Biochemist: The target is a PRD domain-containing protein from Paraclostridium, possibly just one domain, and the binder is a nanobody.

Target sequence: MDIRLATLHQAGIIDKQTLLYLRNIVIKLKGIGIEENSDDMQRMITHFAMAISRQQKCEVAYEMEDFLYEEVKKDKYYKESLRLWEDIQIDIPIEFSENEKKFMILHLCTLINNK

Starting nanobody: EVQLVESGGGLVRAGGSLRLSCAASLRSPLGFIDAMGWFRQDPGKEREFVAAILTFMDITSYPDSVKGRFTISKDNARNAVYLQMNNLKPEDTAVYYCAVAQVLSRSPEKWDYWGQGTQVTVSS

The two are predicted to dock like this:
Amino acid sequence: MDIRLATLHQAGIIDKQTLLYLRNIVIKLKGIGIEENSDDMQRMITHFAMAISRQQKCEVAYEMEDFLYEEVKKDKYYKESLRLWEDIQIDIPIEFSENEKKFMILHLCTLINNK
Amino acid sequence: EVQLVESGGGLVRAGGSLRLSCAASLRSPLGFIDAMGWFRQDPGKEREFVAAILTFMDITSYPDSVKGRFTISKDNARNAVYLQMNNLKPEDTAVYYCAVAQVLSRSPEKWDYWGQGTQVTVSS
Repeated sequence: MDIRLATLHQAGIIDKQTLLYLRNIVIKLKGIGIEENSDDMQRMITHFAMAISRQQKCEVAYEMEDFLYEEVKKDKYYKESLRLWEDIQIDIPIEFSENEKKFMILHLCTLINNK
Repeated sequence: EVQLVESGGGLVRAGGSLRLSCAASLRSPLGFIDAMGWFRQDPGKEREFVAAILTFMDITSYPDSVKGRFTISKDNARNAVYLQMNNLKPEDTAVYYCAVAQVLSRSPEKWDYWGQGTQVTVSS
């Protein structure tokens, strides 16, 4: 995990503040039993890094289609994923759009399902 | 940076079955393929959504025209998707395209990379 974050920083994709924030998020998620080096964790962290970068550059991602978020809301861990996002977002160095939040909830649901 | 290789097309009689395969190779060590899917196209028409799947969660999507007859599945070890087509009808005749994207969508313009297509022909 740390190599992936360092590579993103060295490539200029994320700044130092984002790198340090994401390192802290990895530690927090490991503390609740999520595997640090799983494919799902690597996917989520990479997405999170890119989402922070988009928000810093005032760029937008493709809108999540309603049918997909309706499936996410049906997941048995949806409420737990919302709670985890609220905990994570407290220290985010930038404001997240609702669309980016939906994608984060999807990734958090995946992590919790495969915990 | 993604290469897609499709196979499994051909000629089949109505009511028959075919299985399409598509393997994807990603050349970026930092990238992920989040969605894989199938579209089809008749000459002179726009590409029509057929099936899609998230690679990291059990979420699939189908239009009503194929629901119950077609099944998309994935093999994570091979970065591959399959389309099992059962009870084929002459109106299923088309060129079938595999595609990948960073977001699951039913809209073809949101898909990033496309295969070259494989012909499926269903005779009466």

Where is the site?

Structural biologist: On a mostly helical surface mixing charged and hydrophobic residues. All structures and binding effects here come from computation, not measurement. Numbering is sequential along each chain, rather than an antibody scheme.

Biochemist: Each mutant edits the parent sequence, meaning the best nanobody so far, and is compared with it. Rate asparagine in place of Asp34: helps, hurts or neutral?

Structural biologist: Predicted neutral. This CDR1 residue trades its salt bridge with target Arg43 for a hydrogen bond, so the charge seems dispensable. The parent sequence stays.

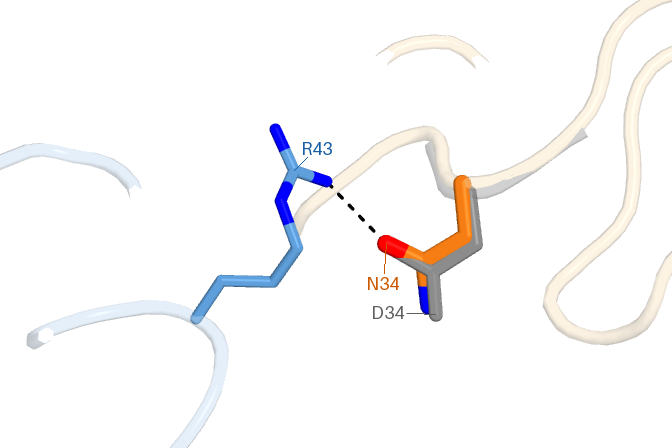
Asparagine in place of Asp34 beside target Arg43, with old side chains gray, new ones orange and target residues blue in all close-ups. These views use one predicted model apiece and draw its polar contacts as dashes; the text counts only contacts that most of the models share.

Biochemist: Is predicted binding worse with serine in place of Pro29, arginine in place of Met57 and alanine in place of Asp112?

Structural biologist: No, it is predicted to be about the same. In CDR2, Met57 rests against target Asp75; arginine makes that a salt bridge and hydrogen-bonds to target Thr110. But binder Leu30 loses target Thr7. Nothing is kept.

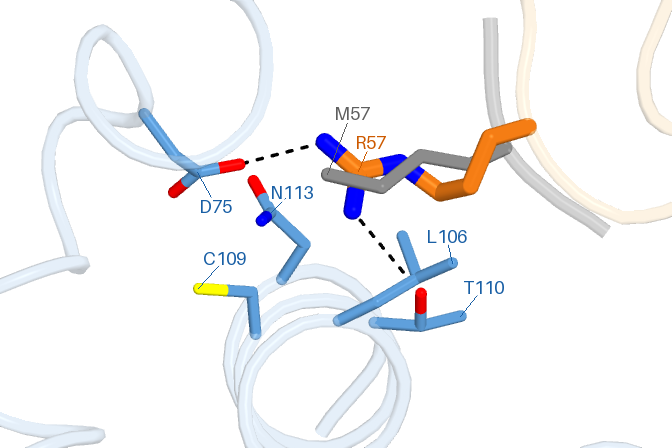
Arginine in place of Met57, near target Asp75 and Thr110.

Biochemist: Could serine in place of Pro29, arginine in place of Met57 and asparagine in place of Asp58 weaken the modelled interaction?

Structural biologist: Unlikely; the prediction is stronger binding, and all three carry forward. Arg57 makes the same bonds, and Ser29 adds a backbone hydrogen bond to target Arg4, which proline only grazes. Neither position 58 nor 112 holds a target contact, so why these two mutants differ is uncertain.

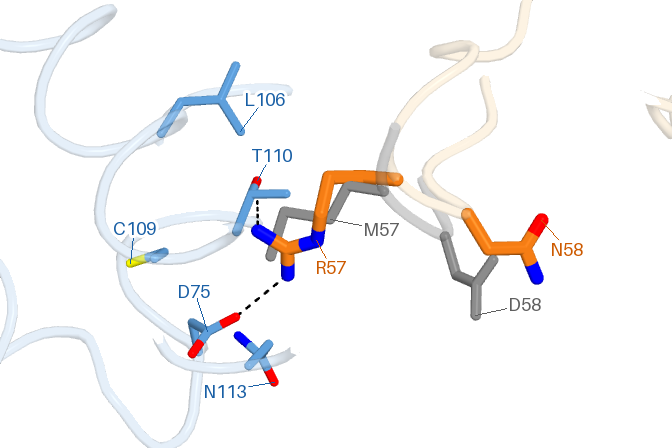
Arginine in place of Met57 and asparagine in place of Asp58, with target Asp75 and Thr110.

Biochemist: How would you rate valine in place of Ile33, aspartate in place of Phe56, tryptophan in place of Ser61 and phenylalanine in place of Lys110?

Structural biologist: Neutral in the prediction, and not kept. Asp56 forms a salt bridge with target Arg43 but gives up the ring's contacts with target Leu106 and His107. Trp61 reaches target Glu65, while Val33 loses the backbone bond to Arg43 and Phe110 leaves target Tyr62. Gains and losses may cancel.

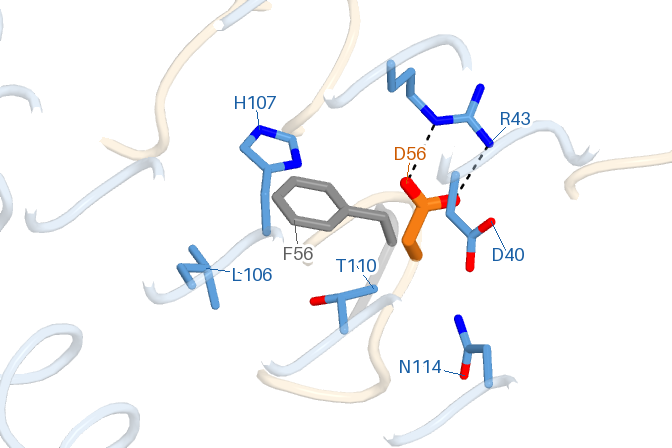
Aspartate in place of Phe56, among target Asp40, Arg43, Leu106 and His107.

Biochemist: Is the nanobody expected to be a worse binder with aspartate in place of Ser105?

Structural biologist: Yes, it is predicted to bind worse. In CDR3, Ser105 hydrogen-bonds to target Glu65. Aspartate puts two negative charges together, and repulsion probably outweighs binder Arg106's new salt bridge to that glutamate. Serine stays.

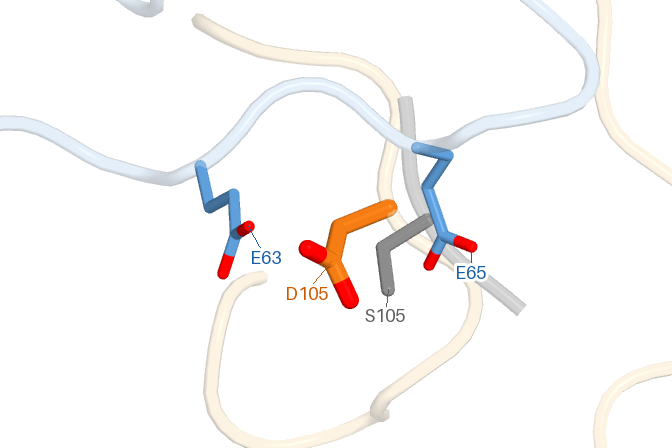
Aspartate in place of Ser105, near target Glu63 and Glu65.

Biochemist: Might tyrosine in place of Thr55 weaken predicted binding?

Structural biologist: Yes, greatly, by prediction, so it is dropped. Threonine brushes target Arg43; tyrosine finds no lasting partner, and binder Ile33 loses its backbone bond to Arg43. The bulky ring may unsettle the neighboring loops.

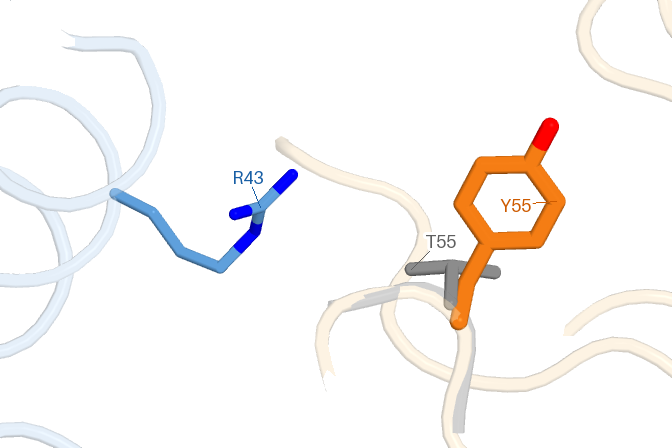
Tyrosine in place of Thr55, near target Arg43.

Biochemist: Rate methionine in place of Phe32, proline in place of Asp34, tryptophan in place of Phe56 and valine in place of Leu104.

Structural biologist: They hurt predicted binding badly and are discarded. Trp56 and Val104 keep the old partners, but CDR1 lets go: Met32 loses target Arg4 and Gln42, Pro34 cannot form the Arg43 salt bridge, and backbone bonds to both target arginines vanish. No edit can be blamed alone.

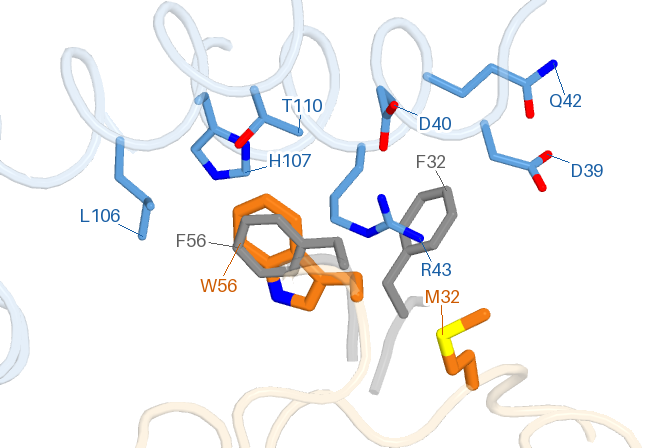
Tryptophan in place of Phe56 and methionine in place of Phe32, around target Gln42, Arg43 and His107.

Biochemist: Is computed binding worse with isoleucine in place of Gly31, asparagine in place of Asp34, aspartate in place of Ser61 and leucine in place of Gln102?

Structural biologist: No, it is predicted to improve, and all four join the parent sequence. Gln102 has no steady partner, whereas leucine nestles against target His47 and Tyr62, plausibly burying nonpolar surface. Asn34 hydrogen-bonds to target Arg43, Asp61 still meets target Phe67, and Ile31 stays clear. Credit belongs to the set.

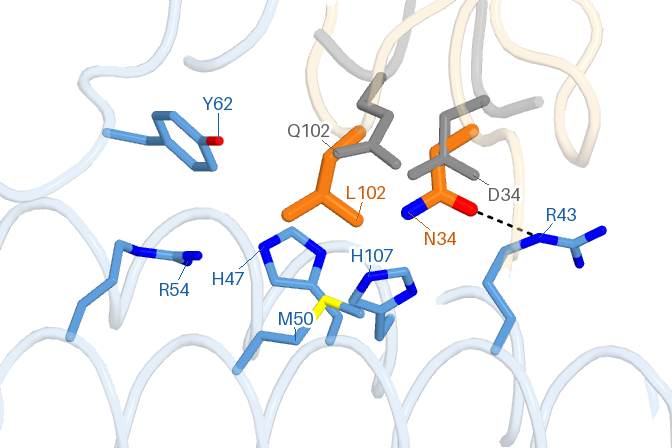
Asparagine in place of Asp34 and leucine in place of Gln102, with target Arg43, His47 and Tyr62.

Biochemist: Could histidine in place of Asn34, lysine in place of Leu54, tyrosine in place of Ile59 and glycine in place of Arg106 weaken the modelled interaction?

Structural biologist: Yes, predicted binding falls sharply, with no reliable placement on the target. Binder Leu54 and Ile59 normally cover target Leu68, where charge or bulk may fit poorly, but the cause is unresolved. None is kept.

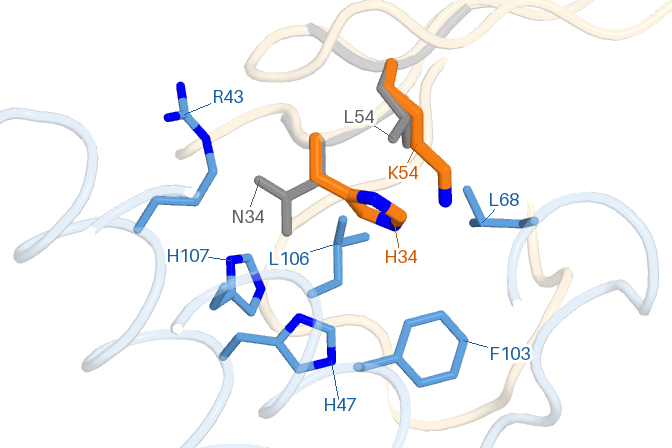
Histidine in place of Asn34 and lysine in place of Leu54, laid onto the parent sequence's pose near target Arg43 and Leu68.

Biochemist: What is your rating for asparagine in place of Thr55, glutamate in place of Asp61, isoleucine in place of Leu104 and aspartate in place of Ser105?

Structural biologist: Very harmful in the prediction, and rejected. The binding geometry is too uncertain to read contacts. Asp105 may again repel target Glu65, while positions 61 and 104 both alter side chains that touch target Phe67.

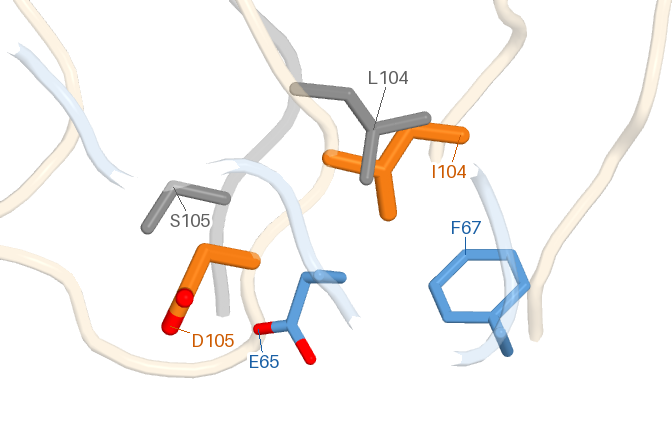
Isoleucine in place of Leu104 and aspartate in place of Ser105, with target Glu65 and Phe67.

Biochemist: Is it predicted to bind worse with tyrosine in place of Phe32, isoleucine in place of Thr60, leucine in place of Asp61 and aspartate in place of Ser105?

Structural biologist: Yes, far worse by prediction, with no trustworthy pose. Tyrosine adds a hydroxyl to a ring lying against target Arg4, Gln42 and Arg43, but the unfavorable Asp105 prevents judging the other edits. The parent sequence stands.

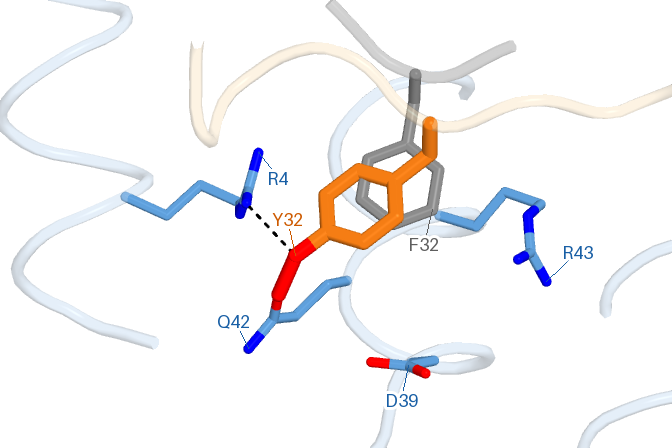
Tyrosine in place of Phe32, near target Arg4, Gln42 and Arg43.

Biochemist: Could leucine in place of Phe32 weaken the computed interaction?

Structural biologist: Unlikely; it is predicted to strengthen it, and it is kept. Leucine leaves target Arg4 and Gln42, retains Arg43 and settles against Thr46, His47 and Met50. The smaller, branched side chain seems to seat the loops better: binder Asn34 gains a hydrogen bond to His47, and binder Thr55 one to Arg43.

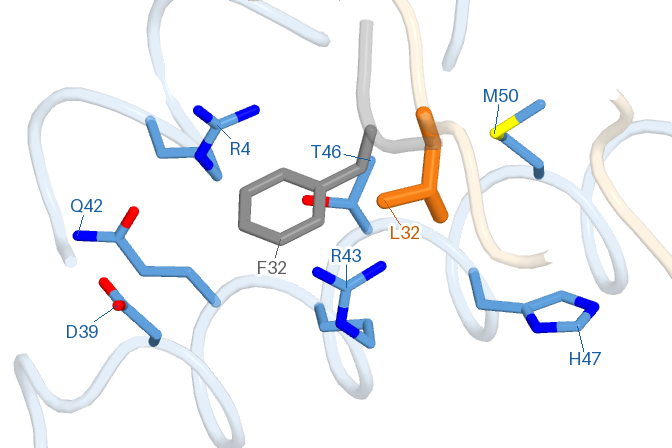
Leucine in place of Phe32, with target Arg43, Thr46, His47 and Met50.

Biochemist: Rate leucine in place of Ile59.

Structural biologist: It hurts predicted binding greatly, so isoleucine stays. Both touch target Leu68 and Glu71, so the contacts don't explain it. Isoleucine's branching near the backbone may matter.

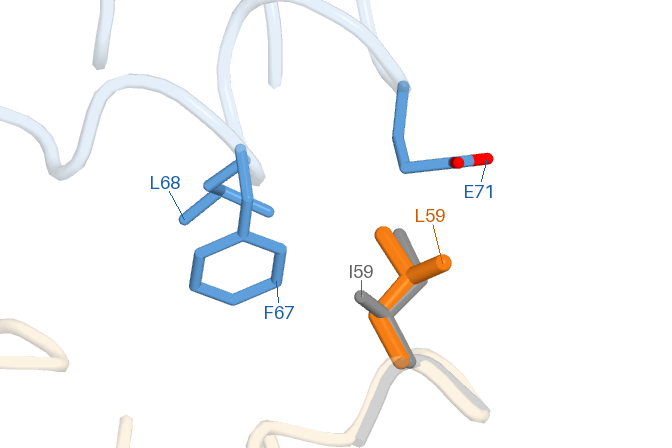
Leucine in place of Ile59, beside target Leu68 and Glu71.

Biochemist: Is modelled binding worse with phenylalanine in place of Leu30, tryptophan in place of Leu54, asparagine in place of Leu102 and aspartate in place of Leu104?

Structural biologist: Yes, it is predicted to be much worse, with no dependable pose. These leucines meet target Leu8, Leu68, Met50 and Phe67, respectively. Enlarging two and making two polar probably spoils that hydrophobic fit. The leucines stay.

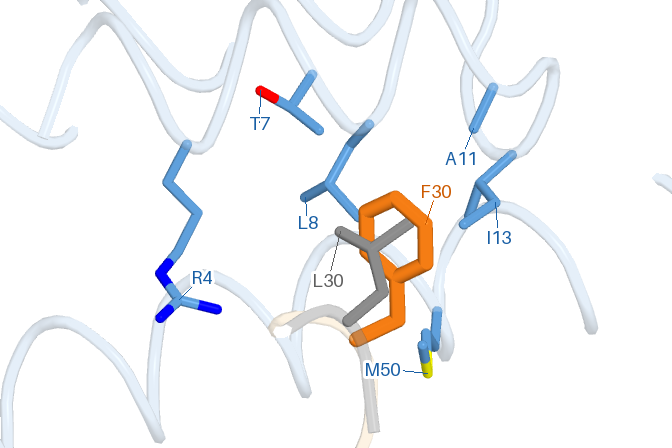
Phenylalanine in place of Leu30, near target Thr7 and Leu8.

Biochemist: Might threonine in place of Ser105 weaken the predicted interaction?

Structural biologist: Unlikely; predicted binding stays similar. Threonine preserves the hydrogen bond to target Glu65, suggesting that a small hydroxyl side chain suffices. Serine remains.

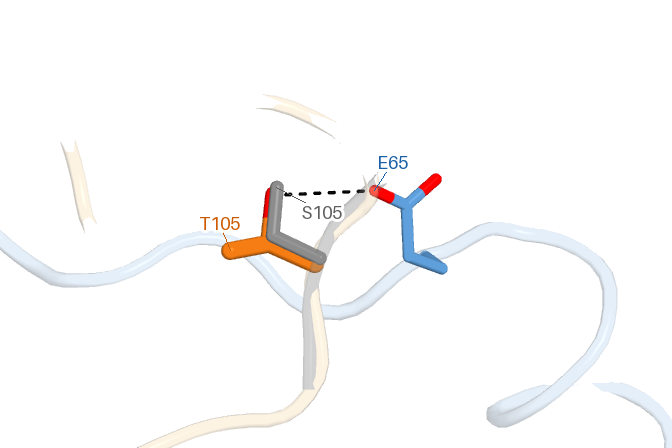
Threonine in place of Ser105, beside target Glu65.

Biochemist: Does asparagine in place of Leu104 help, hurt or do nothing?

Structural biologist: It hurts severely in the prediction and is dropped. Leucine lies against target Phe67; the polar amide only skims it. The new hydrogen bonds from binder Asn34 and Thr55 also disappear, so this hydrophobic contact may steady the wider interface.

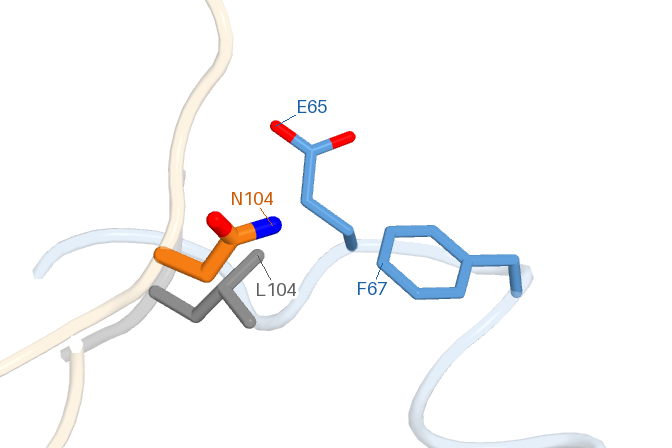
Asparagine in place of Leu104, near target Glu65 and Phe67.

Biochemist: Is it expected to be a worse binder with methionine in place of Asn34, tyrosine in place of Ile59, tyrosine in place of Thr60 and leucine in place of Val103?

Structural biologist: Yes, far worse by prediction, and none is kept. The last three retain their partners, but Met34 cannot reproduce the hydrogen bonds to target Arg43 and His47. Binder Ile33 and Thr55 lose their Arg43 bonds too. That lost network may contribute, as may changing the sensitive Ile59.

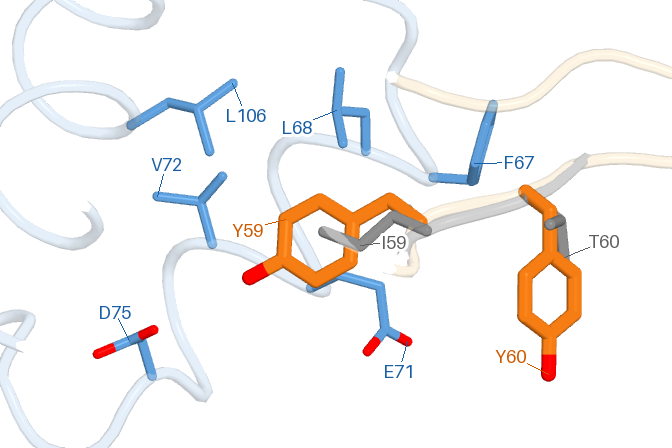
Tyrosines in place of Ile59 and Thr60, near target Phe67, Leu68 and Glu71.

Biochemist: Could leucine in place of Asn34, phenylalanine in place of Arg57, alanine in place of Leu102 and aspartate in place of Ser105 weaken computed binding?

Structural biologist: Yes, the predicted loss is large, and no convincing pose emerges. The edits remove polar partners for target Arg43, Asp75 and Glu65 and shrink the side chain facing target Met50. Any could contribute; all are discarded.

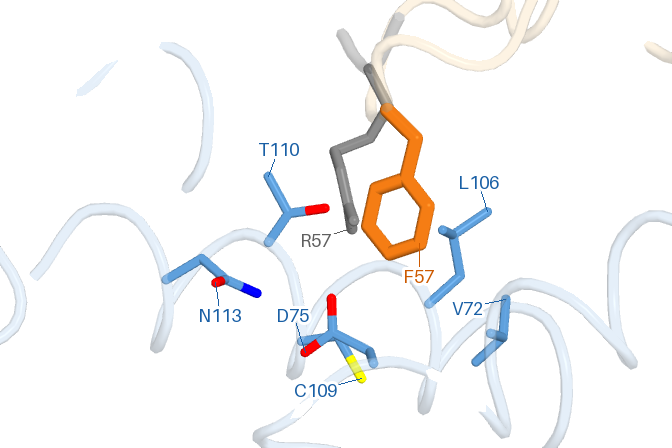
Phenylalanine in place of Arg57, near target Asp75 and Thr110.

Biochemist: Rate phenylalanine in place of Leu32, alanine in place of Phe56 and glycine in place of Arg57.

Structural biologist: They hurt predicted binding greatly, leaving the pose uncertain, and are not kept. They undo a favorable edit, remove the ring spanning target Leu106 and His107, and forfeit the salt bridge to target Asp75. Their separate costs are unknown.

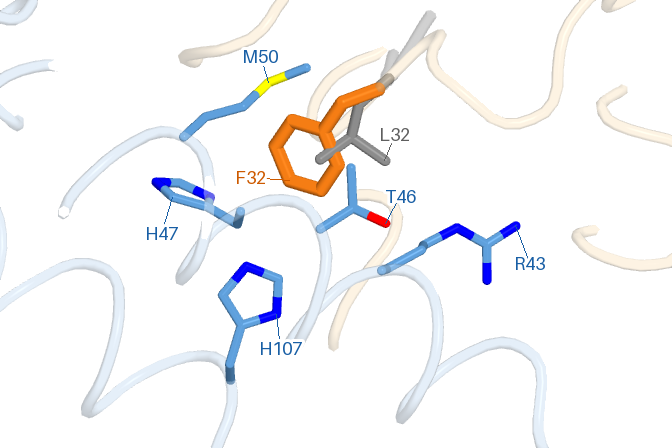
Phenylalanine in place of Leu32, near target Arg43, His47 and Met50.

Biochemist: Which design comes out best?

Structural biologist: The one with Ser29, Ile31, Leu32, Asn34, Arg57, Asn58, Asp61 and Leu102. It is predicted to bind far better than the start, with a confidently modelled interface.

Final nanobody: EVQLVESGGGLVRAGGSLRLSCAASLRSSLILINAMGWFRQDPGKEREFVAAILTFRNITDYPDSVKGRFTISKDNARNAVYLQMNNLKPEDTAVYYCAVALVLSRSPEKWDYWGQGTQVTVSS

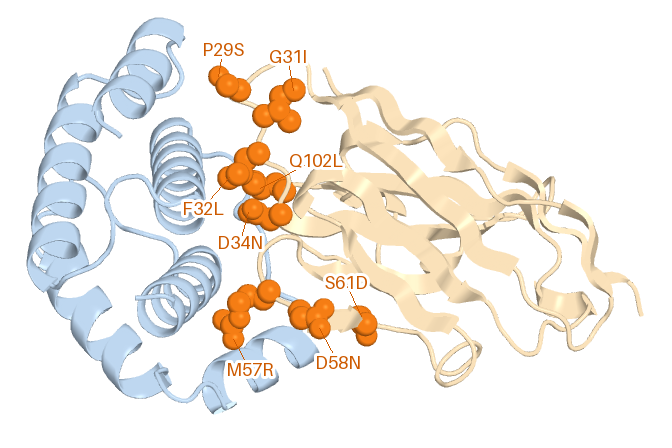
The final complex, with target pale blue, binder pale orange and side chains that differ from the start as orange spheres.

Biochemist: So what does this target want from a binder?

Structural biologist: The predictions favor aliphatic side chains on its hydrophobic patches: binder Leu32 and Leu102 at target His47 and Met50, Leu104 at Phe67, and specifically isoleucine at 59 against Leu68. They favor polar partners alongside: binder Asn34, Thr55 and the Ile33 backbone at target Arg43, and serine or threonine at 105 for target Glu65. Binder Phe56 against target Leu106 and Arg57 opposite target Asp75 also feature, though neither is tested alone. They disfavor negative charge at 105, a polar side chain at 104, a bulky ring at 55, and even leucine at 59.